# Substitutions in a minibinder against a TetR/AcrR family regulator

The target was a TetR/AcrR family transcriptional regulator from Acidobacteriota.

Target sequence: MPRTRKRPYRSVARERQAGDTRRRIVEATRRLLQSQGYAGMTIEAIARRAQVSAQTVFAVFKSKTGILTALLDETAFSSEYEDAVQRALSATDPETRLRLAAPIARQIHDAQNATFDLLRGAGVVAPELAKLERQREGLRYERQERMIISLRDAGRLRPELEYGTARDIFWMLTGGDVYRMLVRERGWPSQKYQDWLADTLVRSLLRLARPSRLRSRRSK

Starting binder: MKLSREEIEKLLRKLKKRPRSVRNLTSSQEEIVIAAFSTLTEKEIEEIADKADDRSSILAVIYYEFFF

Modelled complex:
């Protein structure tokens, strides 16, 4: 019993330091961008502010682009987001899972749009921001396939939608461009965007429940 | 490349010793985590665990990394 205490202690200490180190590096980077702009964000400056070696910074993120990606991923999730995720991960009903993508997407976009504003204000130029966005949107496209597979396997995709088209529609509707157009450019409150998105996802992707409401089949 | 349920349970017990990660999960939340981890490599699971903290639960990180 007492003889195993050493191993848990070493493991906990190593894991604790790794987690604390990543957080310190990300926070140091955010503060450098705010105070000295993108030109001041060097591996060495980050390491000094985070009180770690430059080798440690490089080992964790590998590049300045990796650090910027970590800033975008470092989101303080609200209790509302946490609740929505737990509901989505445990739901067996496809409509419920699909509707919950809306509050999840809205909250992620709220946070990431603020970070993109920080990067732009710090002097990250438009081509580099576009590259970060393309990389993240590509990852999201791959990750989100799980939703479409789930709907197809449940027999709940609209029958007129080809699989790849359904995947593209889900990705487009939940994307940052739609969020920016409605919330940032047209001034929609975030709740309006969320409600619209939930309804639009269901109408666009789920098989219709009652054919009688499709009287517009244009009687031939 | 993917871990068995027994291997995932062993890894989850190790992760529960971290100060900010999977501690205090209910039994139903643990089953959700186990199901999600069954689709991942050990390396991917370690990356998720490194991101979870007192501000971002492991469930929230899993969704963000693999469903969003």
């Amino acid at each position: 019993m007492p003889r195993t205490r050493k191993r848990p202690y070493r493991s906990v200490a190593r894991e604790r330091q790794a987690g604390d180190t990543r957080r310190r590096i990300v926070e140091a980077t955010r503060r450098l961008l705010q105070s000295q702009g993108y030109a001041g964000m060097t591996i060495e400056a980050i390491a000094r502010r985070a009180q770690v070696s430059a080798q440690t910074v490089f080992a964790v993120f590998k590049s300045k682009t990796g650090i910027l990606t970590a800033l975008l991923d470092e989101t303080a999730f609200s209790s509302e987001y946490e609740d929505a995720v737990q509901r989505a991960l445990s739901a067996t009903d496809p409509e419920t899972r699909l509707r919950l993508a809306a509050p999840i997407a809205r909250q992620i976009h709220d946070a990431q749009n603020a970070t993109f504003d920080l990067l732009r204000g710090a002097g990250v130029v438009a081509p580099e921001l576009a590259k970060l966005e393309r990389q993240r949107e590509g990852l999201r496209y791959e990750r989100q396939e799980r939703m479409i597979i789930s709907l197809r396997d449940a027999g709940r995709l609209r029958p007129e939608l080809e699989y790849g088209t359904a995947r593209d529609i889900f990705w487009m509707l939940t994307g940052g461009d739609v969020y920016r157009m409605l919330v940032r450019e047209r001034g929609w409150p975030s709740q309006k965007y969320q409600d619209w998105l939930a309804d639009t996802l269901v109408r666009s992707l789920l098989r219709l429940a009652r054919p009688s409401r499709l009287r517009s089949r244009r009687s031939k | 490349m993917k871990l068995s349920r027994e291997e995932i349970e062993k890894l989850l017990r190790k992760l529960k010793k971290r100060p900010r990660s999977v501690r205090n999960l209910t039994s139903s939340q643990e089953e959700i985590v186990i199901a999600a981890f069954s689709t991942l490599t050990e390396k991917e699971i370690e990356e998720i665990a490194d991101k979870a903290d007192d501000r971002s639960s492991i469930l929230a990180v899993i969704y963000y990394e693999f469903f969003f």

All structures and effects described here were computational predictions, and none was confirmed by experiment.

## R18E + Y64L + F68S

Predicted affinity fell steeply with R18E + Y64L + F68S, and no reliable pose remained. In helix 1, R18 had formed a salt bridge with target E15. In helix 4, Y64 had hydrogen-bonded to target D73, Q112 and R136, which a leucine side chain cannot do. The terminal F68 had rested on target A105, I108 and R140. Any of these losses could have mattered.

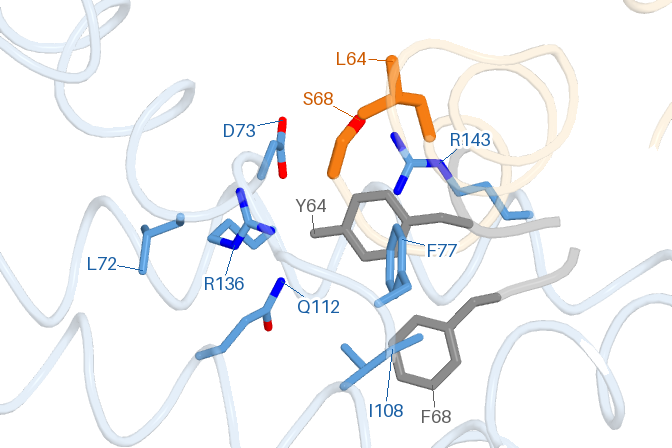
F68S and Y64L overlaid on the earlier pose near target D73, I108, Q112 and R136, with old side chains gray, new ones orange and target residues blue. Dashes in these pictures mark polar contacts in a single prediction; the text counts only contacts that most of the models share.

## K51V + R55D

K51V + R55D, both in helix 3, lowered predicted affinity. K51 had grazed target D73, and R55 had sat near the like-charged target R23; neither replacement held a steady contact. The binder shifted and lost its salt bridges from R18 to target E15 and D53 to target R23, perhaps outweighing any relief from repulsion.

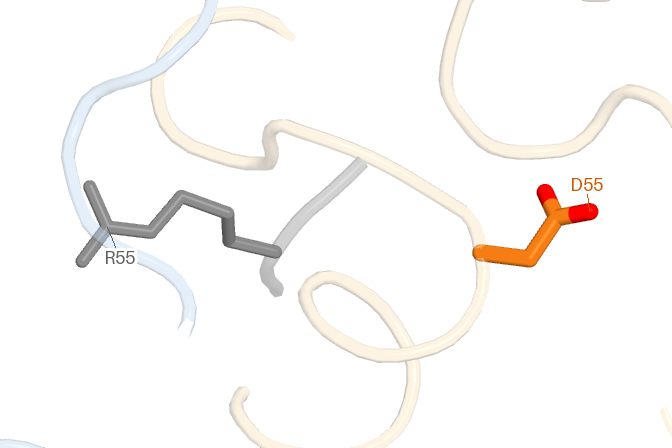
R55D, with the old binder overlaid on the new pose and no target residue near enough to draw.

## R18E + P19K + S56V

With R18E + P19K + S56V, predicted affinity dropped sharply. The reference had placed R18 against target E15, and loop residues P19 and S56 against target R16 and F77, respectively. Branched valine may have suited its loop poorly, but the variant had no dependable pose in which to check.

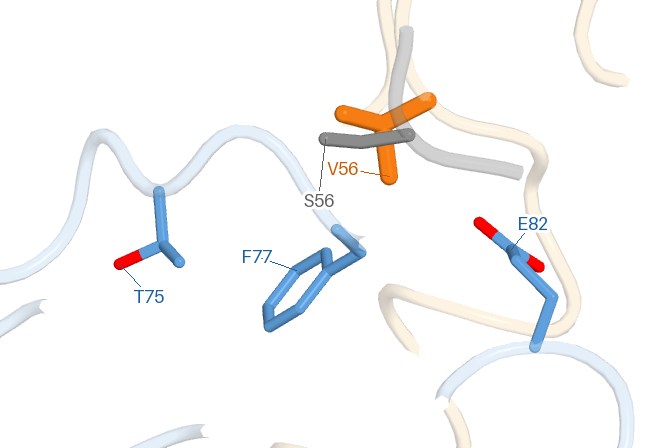
S56V overlaid on the earlier pose beside target T75, F77 and E82.

## A60R + F68I

A60R + F68I caused a large fall in predicted affinity and left the pose uncertain. A60, in helix 4, had nestled against target F77 and Y81, where a long, charged arginine probably lacked room. The simultaneous loss of the F68 ring prevented a firm attribution.

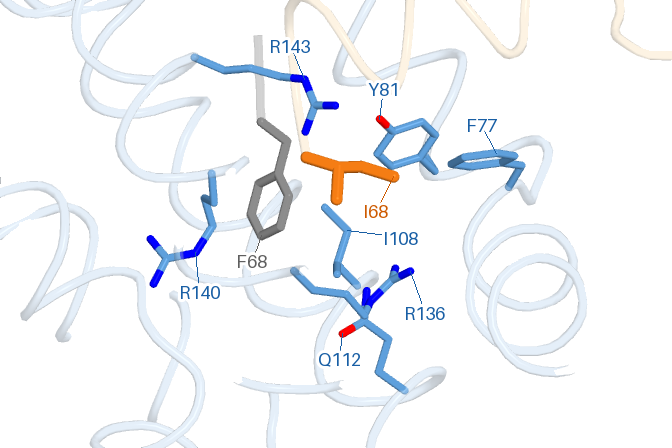
F68I amid target Y81, I108, R140 and R143.

## F66L + F67Y

Predicted affinity rose with F66L + F67Y, which became the reference. Both helix 4 positions kept their partners: L66 lay against target R146 and retained the backbone hydrogen bond to it, while Y67 contacted target L89 and R146. A smaller side chain at 66 or a more polar ring at 67 may have suited this partly charged surface, though no new contact explained the gain.

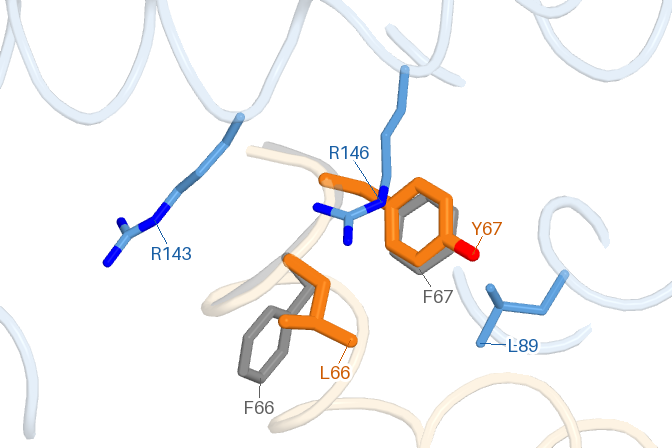
F67Y and F66L beside target L89, R143 and R146.

## K17A + Q29F + D53G

K17A + Q29F + D53G sent predicted affinity far below the reference, with no trustworthy pose. K17 and Q29 had only brushed target V12 and Q86, respectively. Glycine removed the D53 salt bridge to target R23 and may also have loosened helix 3.

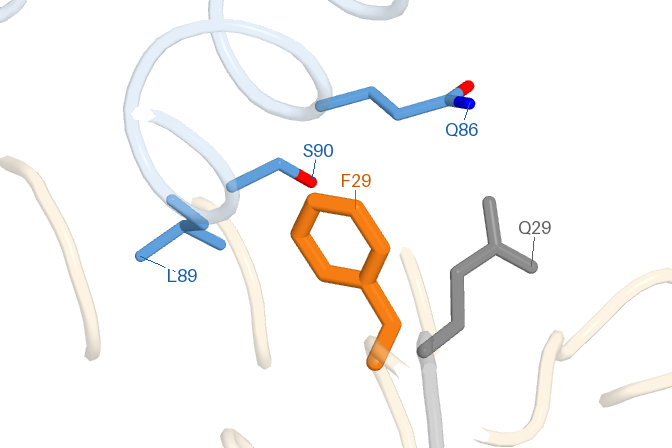
Q29F overlaid on the earlier pose near target Q86, L89 and S90.

## K17L + D53E + F68V

Predicted affinity declined with K17L + D53E + F68V. L17 made no lasting contact, and E53 failed to keep the salt bridge to target R23 despite its conserved charge. V68 reached target I108 but no longer A105 or R140. Binder S56 also lost its packing on target F77, so the cost may have been spread across several sites.

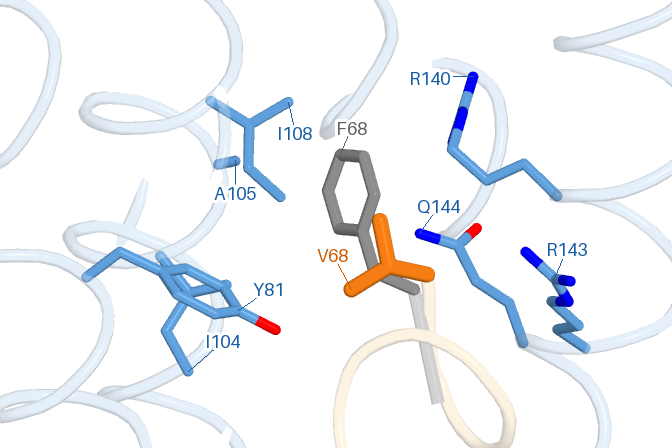
F68V near target A105, I108 and R140.

## P19A + S57G + Y64F

For P19A + S57G + Y64F, predicted affinity fell. A19 lost contact with target R16, and G57 kept only the backbone hydrogen bond to target E82. F64 still lay against target F77 and I108, but the hydrogen bonds to D73, Q112 and R136 disappeared. This suggested that the hydroxyls at binder positions 57 and 64 were useful, although neither was tested alone.

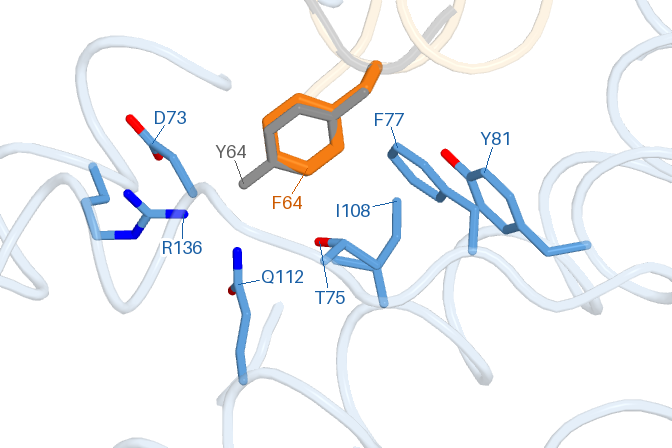
Y64F among target D73, F77, I108, Q112 and R136.

## D50N + L66F + F68V

A large loss of predicted affinity followed D50N + L66F + F68V. Position 50 gave up only a faint contact with target G19. The restored F66 touched target R146 but lacked the backbone hydrogen bond, and V68 again packed only on target I108. The combination may have seated the end of helix 4 less well.

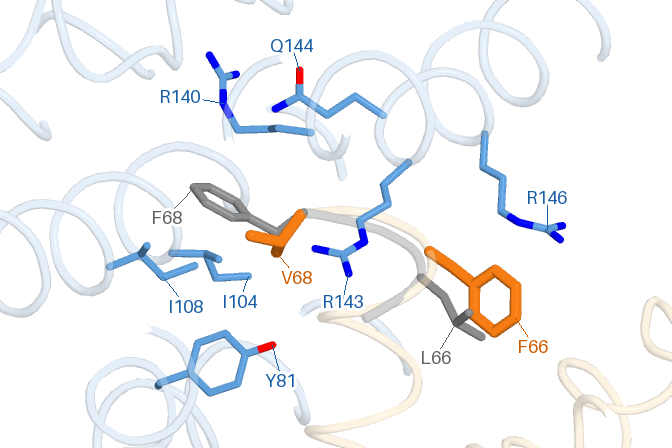
F68V and L66F near target I108, R140 and R146.

## I32E + S57R + Y63K

I32E + S57R + Y63K cut predicted affinity severely, and no credible pose emerged. I32, in helix 2, had touched target L89, while Y63, in helix 4, had covered target V85, L89 and I104. Charges on this hydrophobic patch were probably costly. Arginine also replaced the serine that had hydrogen-bonded to target E82.

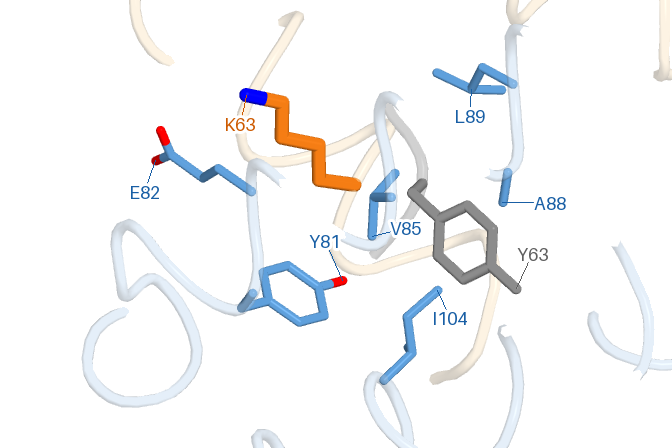
Y63K beside target V85, A88, L89 and I104.

## Q29K + A60G

Q29K + A60G left predicted affinity essentially unchanged, and the reference stayed. K29 made fuller contact with target Q86. G60 lost alanine's packing on target F77 and Y81 but kept the backbone hydrogen bond to Y81. Binder Y63 gained contact with target A88, and Y67 with target Q144 and M147, so gains and losses may have balanced.

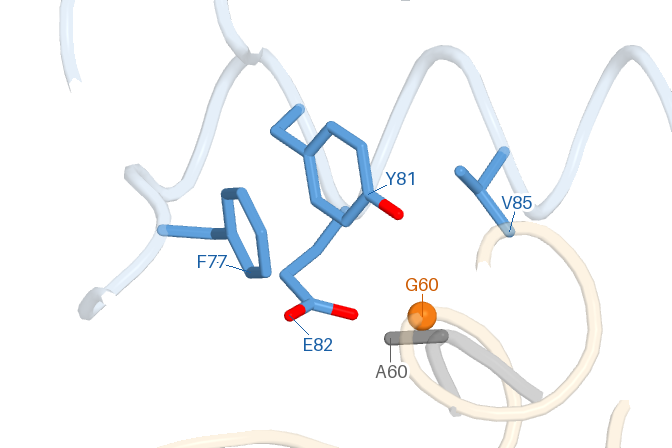
A60G next to target F77, Y81, E82 and V85.

## P19K + A36Q + F68S

P19K + A36Q + F68S raised predicted affinity, and all three were carried forward. K19 lost proline's contact with target R16, and S68 only skimmed the surface that phenylalanine had occupied. In helix 2, however, Q36 reached target L89, which alanine had not. That added packing may have helped, and the terminal ring was evidently dispensable in this combination.

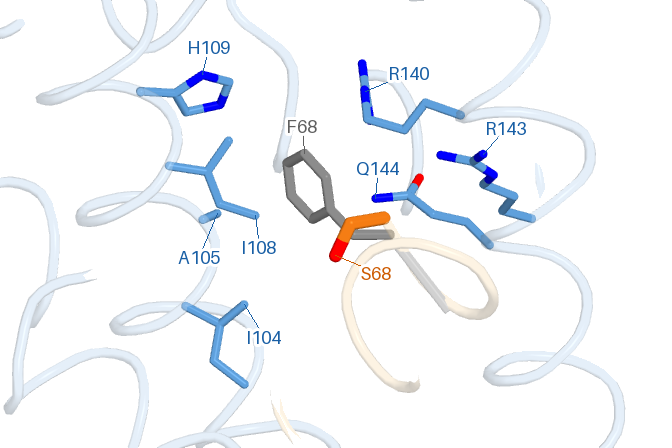
F68S near target I104, I108, R140 and R143.

## R18E + D54R + A60G

Predicted affinity climbed with R18E + D54R + A60G, making this variant the reference. E18 abandoned contacts with target V12 and E15, and G60 kept only its backbone hydrogen bond to target Y81. Whereas D54 had grazed target R23, R54 formed a salt bridge with target E74 and lay against target R22 despite their like charges.

Neighboring binder R55 gained hydrogen bonds to the backbone of target D73 and T75. This new hold by helix 3 plausibly outweighed the losses, which included the salt bridge from D53 to target R23.

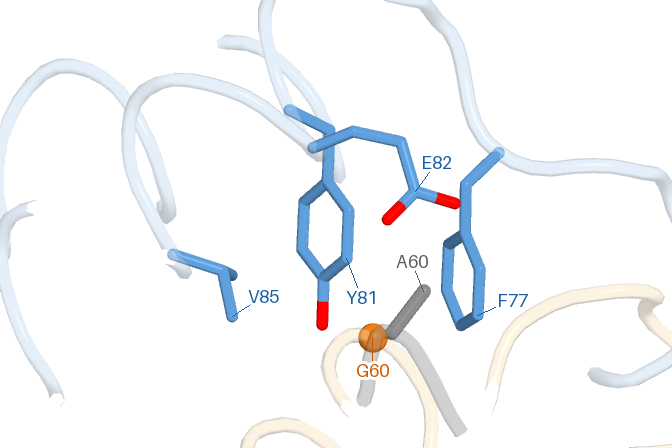
A60G beside target F77, Y81 and V85.

## I62Y + Y67F

I62Y + Y67F brought predicted affinity down steeply. I62 had only brushed target L89, whereas Y62 met target R146. F67 left target L89 and R146 for a hydrophobic site including A101, I104 and F170, and binder Q29 lost its hydrogen bond to target Q86. Because F67 had contacted L89 and R146 in the starting design, the bulky Y62 may have driven this rearrangement.

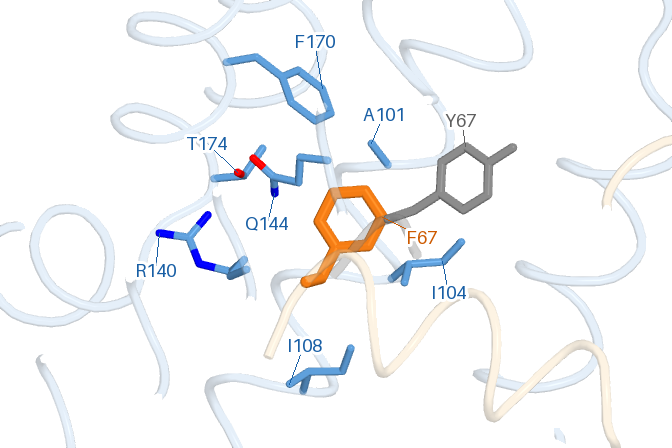
Y67F, with the old binder overlaid on the new pose, near target A101, I104, F170 and T174.

## R54K + V61F + I62V

Predicted affinity fell heavily with R54K + V61F + I62V. K54 lost the salt bridge to target E74 yet stayed near the positive target R22, apparently keeping the repulsion without the compensation. In helix 4, F61 lost valine's packing on target F77, and V62 made no steady contact.

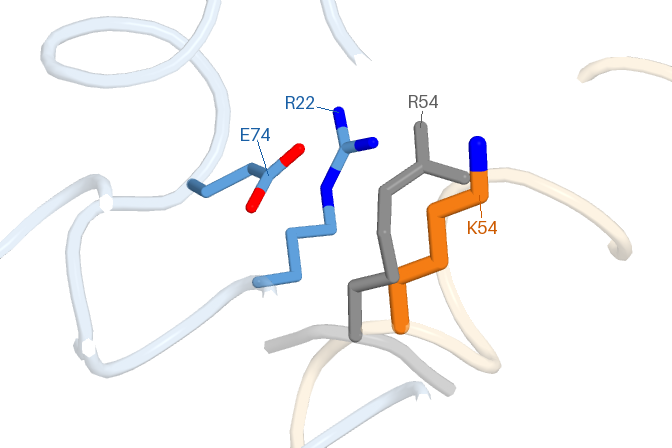
R54K beside target R22 and E74.

## T39N + Y63H + L66A

T39N + Y63H + L66A produced a major drop in predicted affinity. N39 lost threonine's hydrogen bond to target R146, and A66 traded that same arginine for target R143 and Q144. The smaller, more polar H63 kept target V85, L89 and I104 but lost A88. A weaker hold on both R146 and the hydrophobic patch was a likely cause.

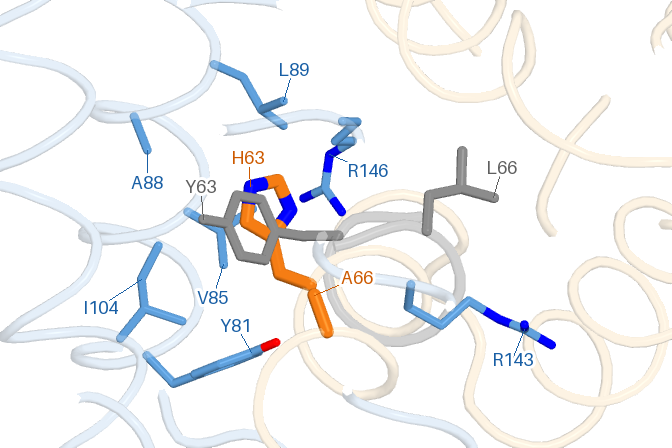
Y63H and L66A near target V85, A88, L89, R143 and R146.

## I32Y + L40W + E65Q

With I32Y + L40W + E65Q, predicted affinity plunged. Y32 kept target L89 but lost S90. Loop residue 40, previously just touching target R146, now leaned on R143, while neutral Q65 lost glutamate's salt bridge and backbone hydrogen bond to R143. The binder shifted, perhaps to accommodate the larger rings, and new salt bridges from its E44 and K51 did not compensate.

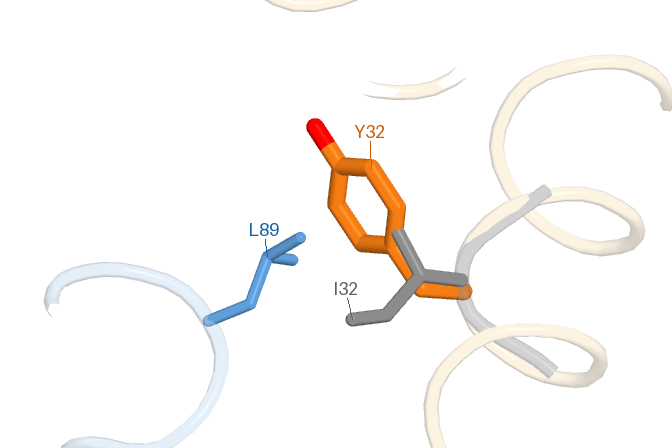
I32Y beside target L89, with the old binder overlaid on the new pose.

## The resulting design

The best design combined R18E + P19K + A36Q + D54R + A60G + F66L + F67Y + F68S. Its predicted affinity was far above that of the start, and its interface was modelled with confidence.

Final binder: MKLSREEIEKLLRKLKKEKRSVRNLTSSQEEIVIAQFSTLTEKEIEEIADKADRRSSILGVIYYELYS

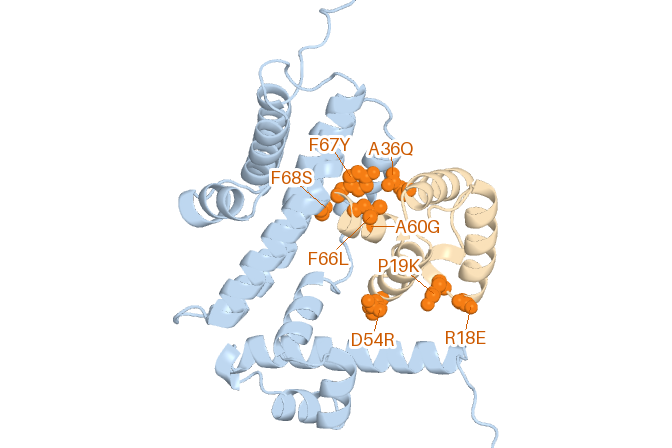
The whole final complex, with the target pale blue, the binder pale orange and side chains that differ from the start as orange spheres.

## What this target wants from a binder

The predictions favored an interface centered on binder helix 4. Y63 covered the target's hydrophobic V85, A88, L89 and I104, while Y64 combined ring packing on target F77 and I108 with hydrogen bonds to D73, Q112 and R136. Small side chains at 60 and 61 suited the space by target Y81 and F77. An acidic residue at 65 paired with target R143, and leucine at 66 and tyrosine at 67 lay against target R146.

Around this core, the models favored arginines at 54 and 55 for the target's D73–T75 stretch, and serine at 57 for target E82. Binder I32 and Q36 added packing on target L89, and T39 hydrogen-bonded to target R146. Steady contacts from binder positions 18, 19 and 68 proved dispensable.

The predictions argued against charges at 32 and 63, bulky residues at 60–62, loss of the Y64 hydroxyl or the E65 charge, and lysine at 54. Every substitution was made alongside others, so these preferences remained inferences from combinations.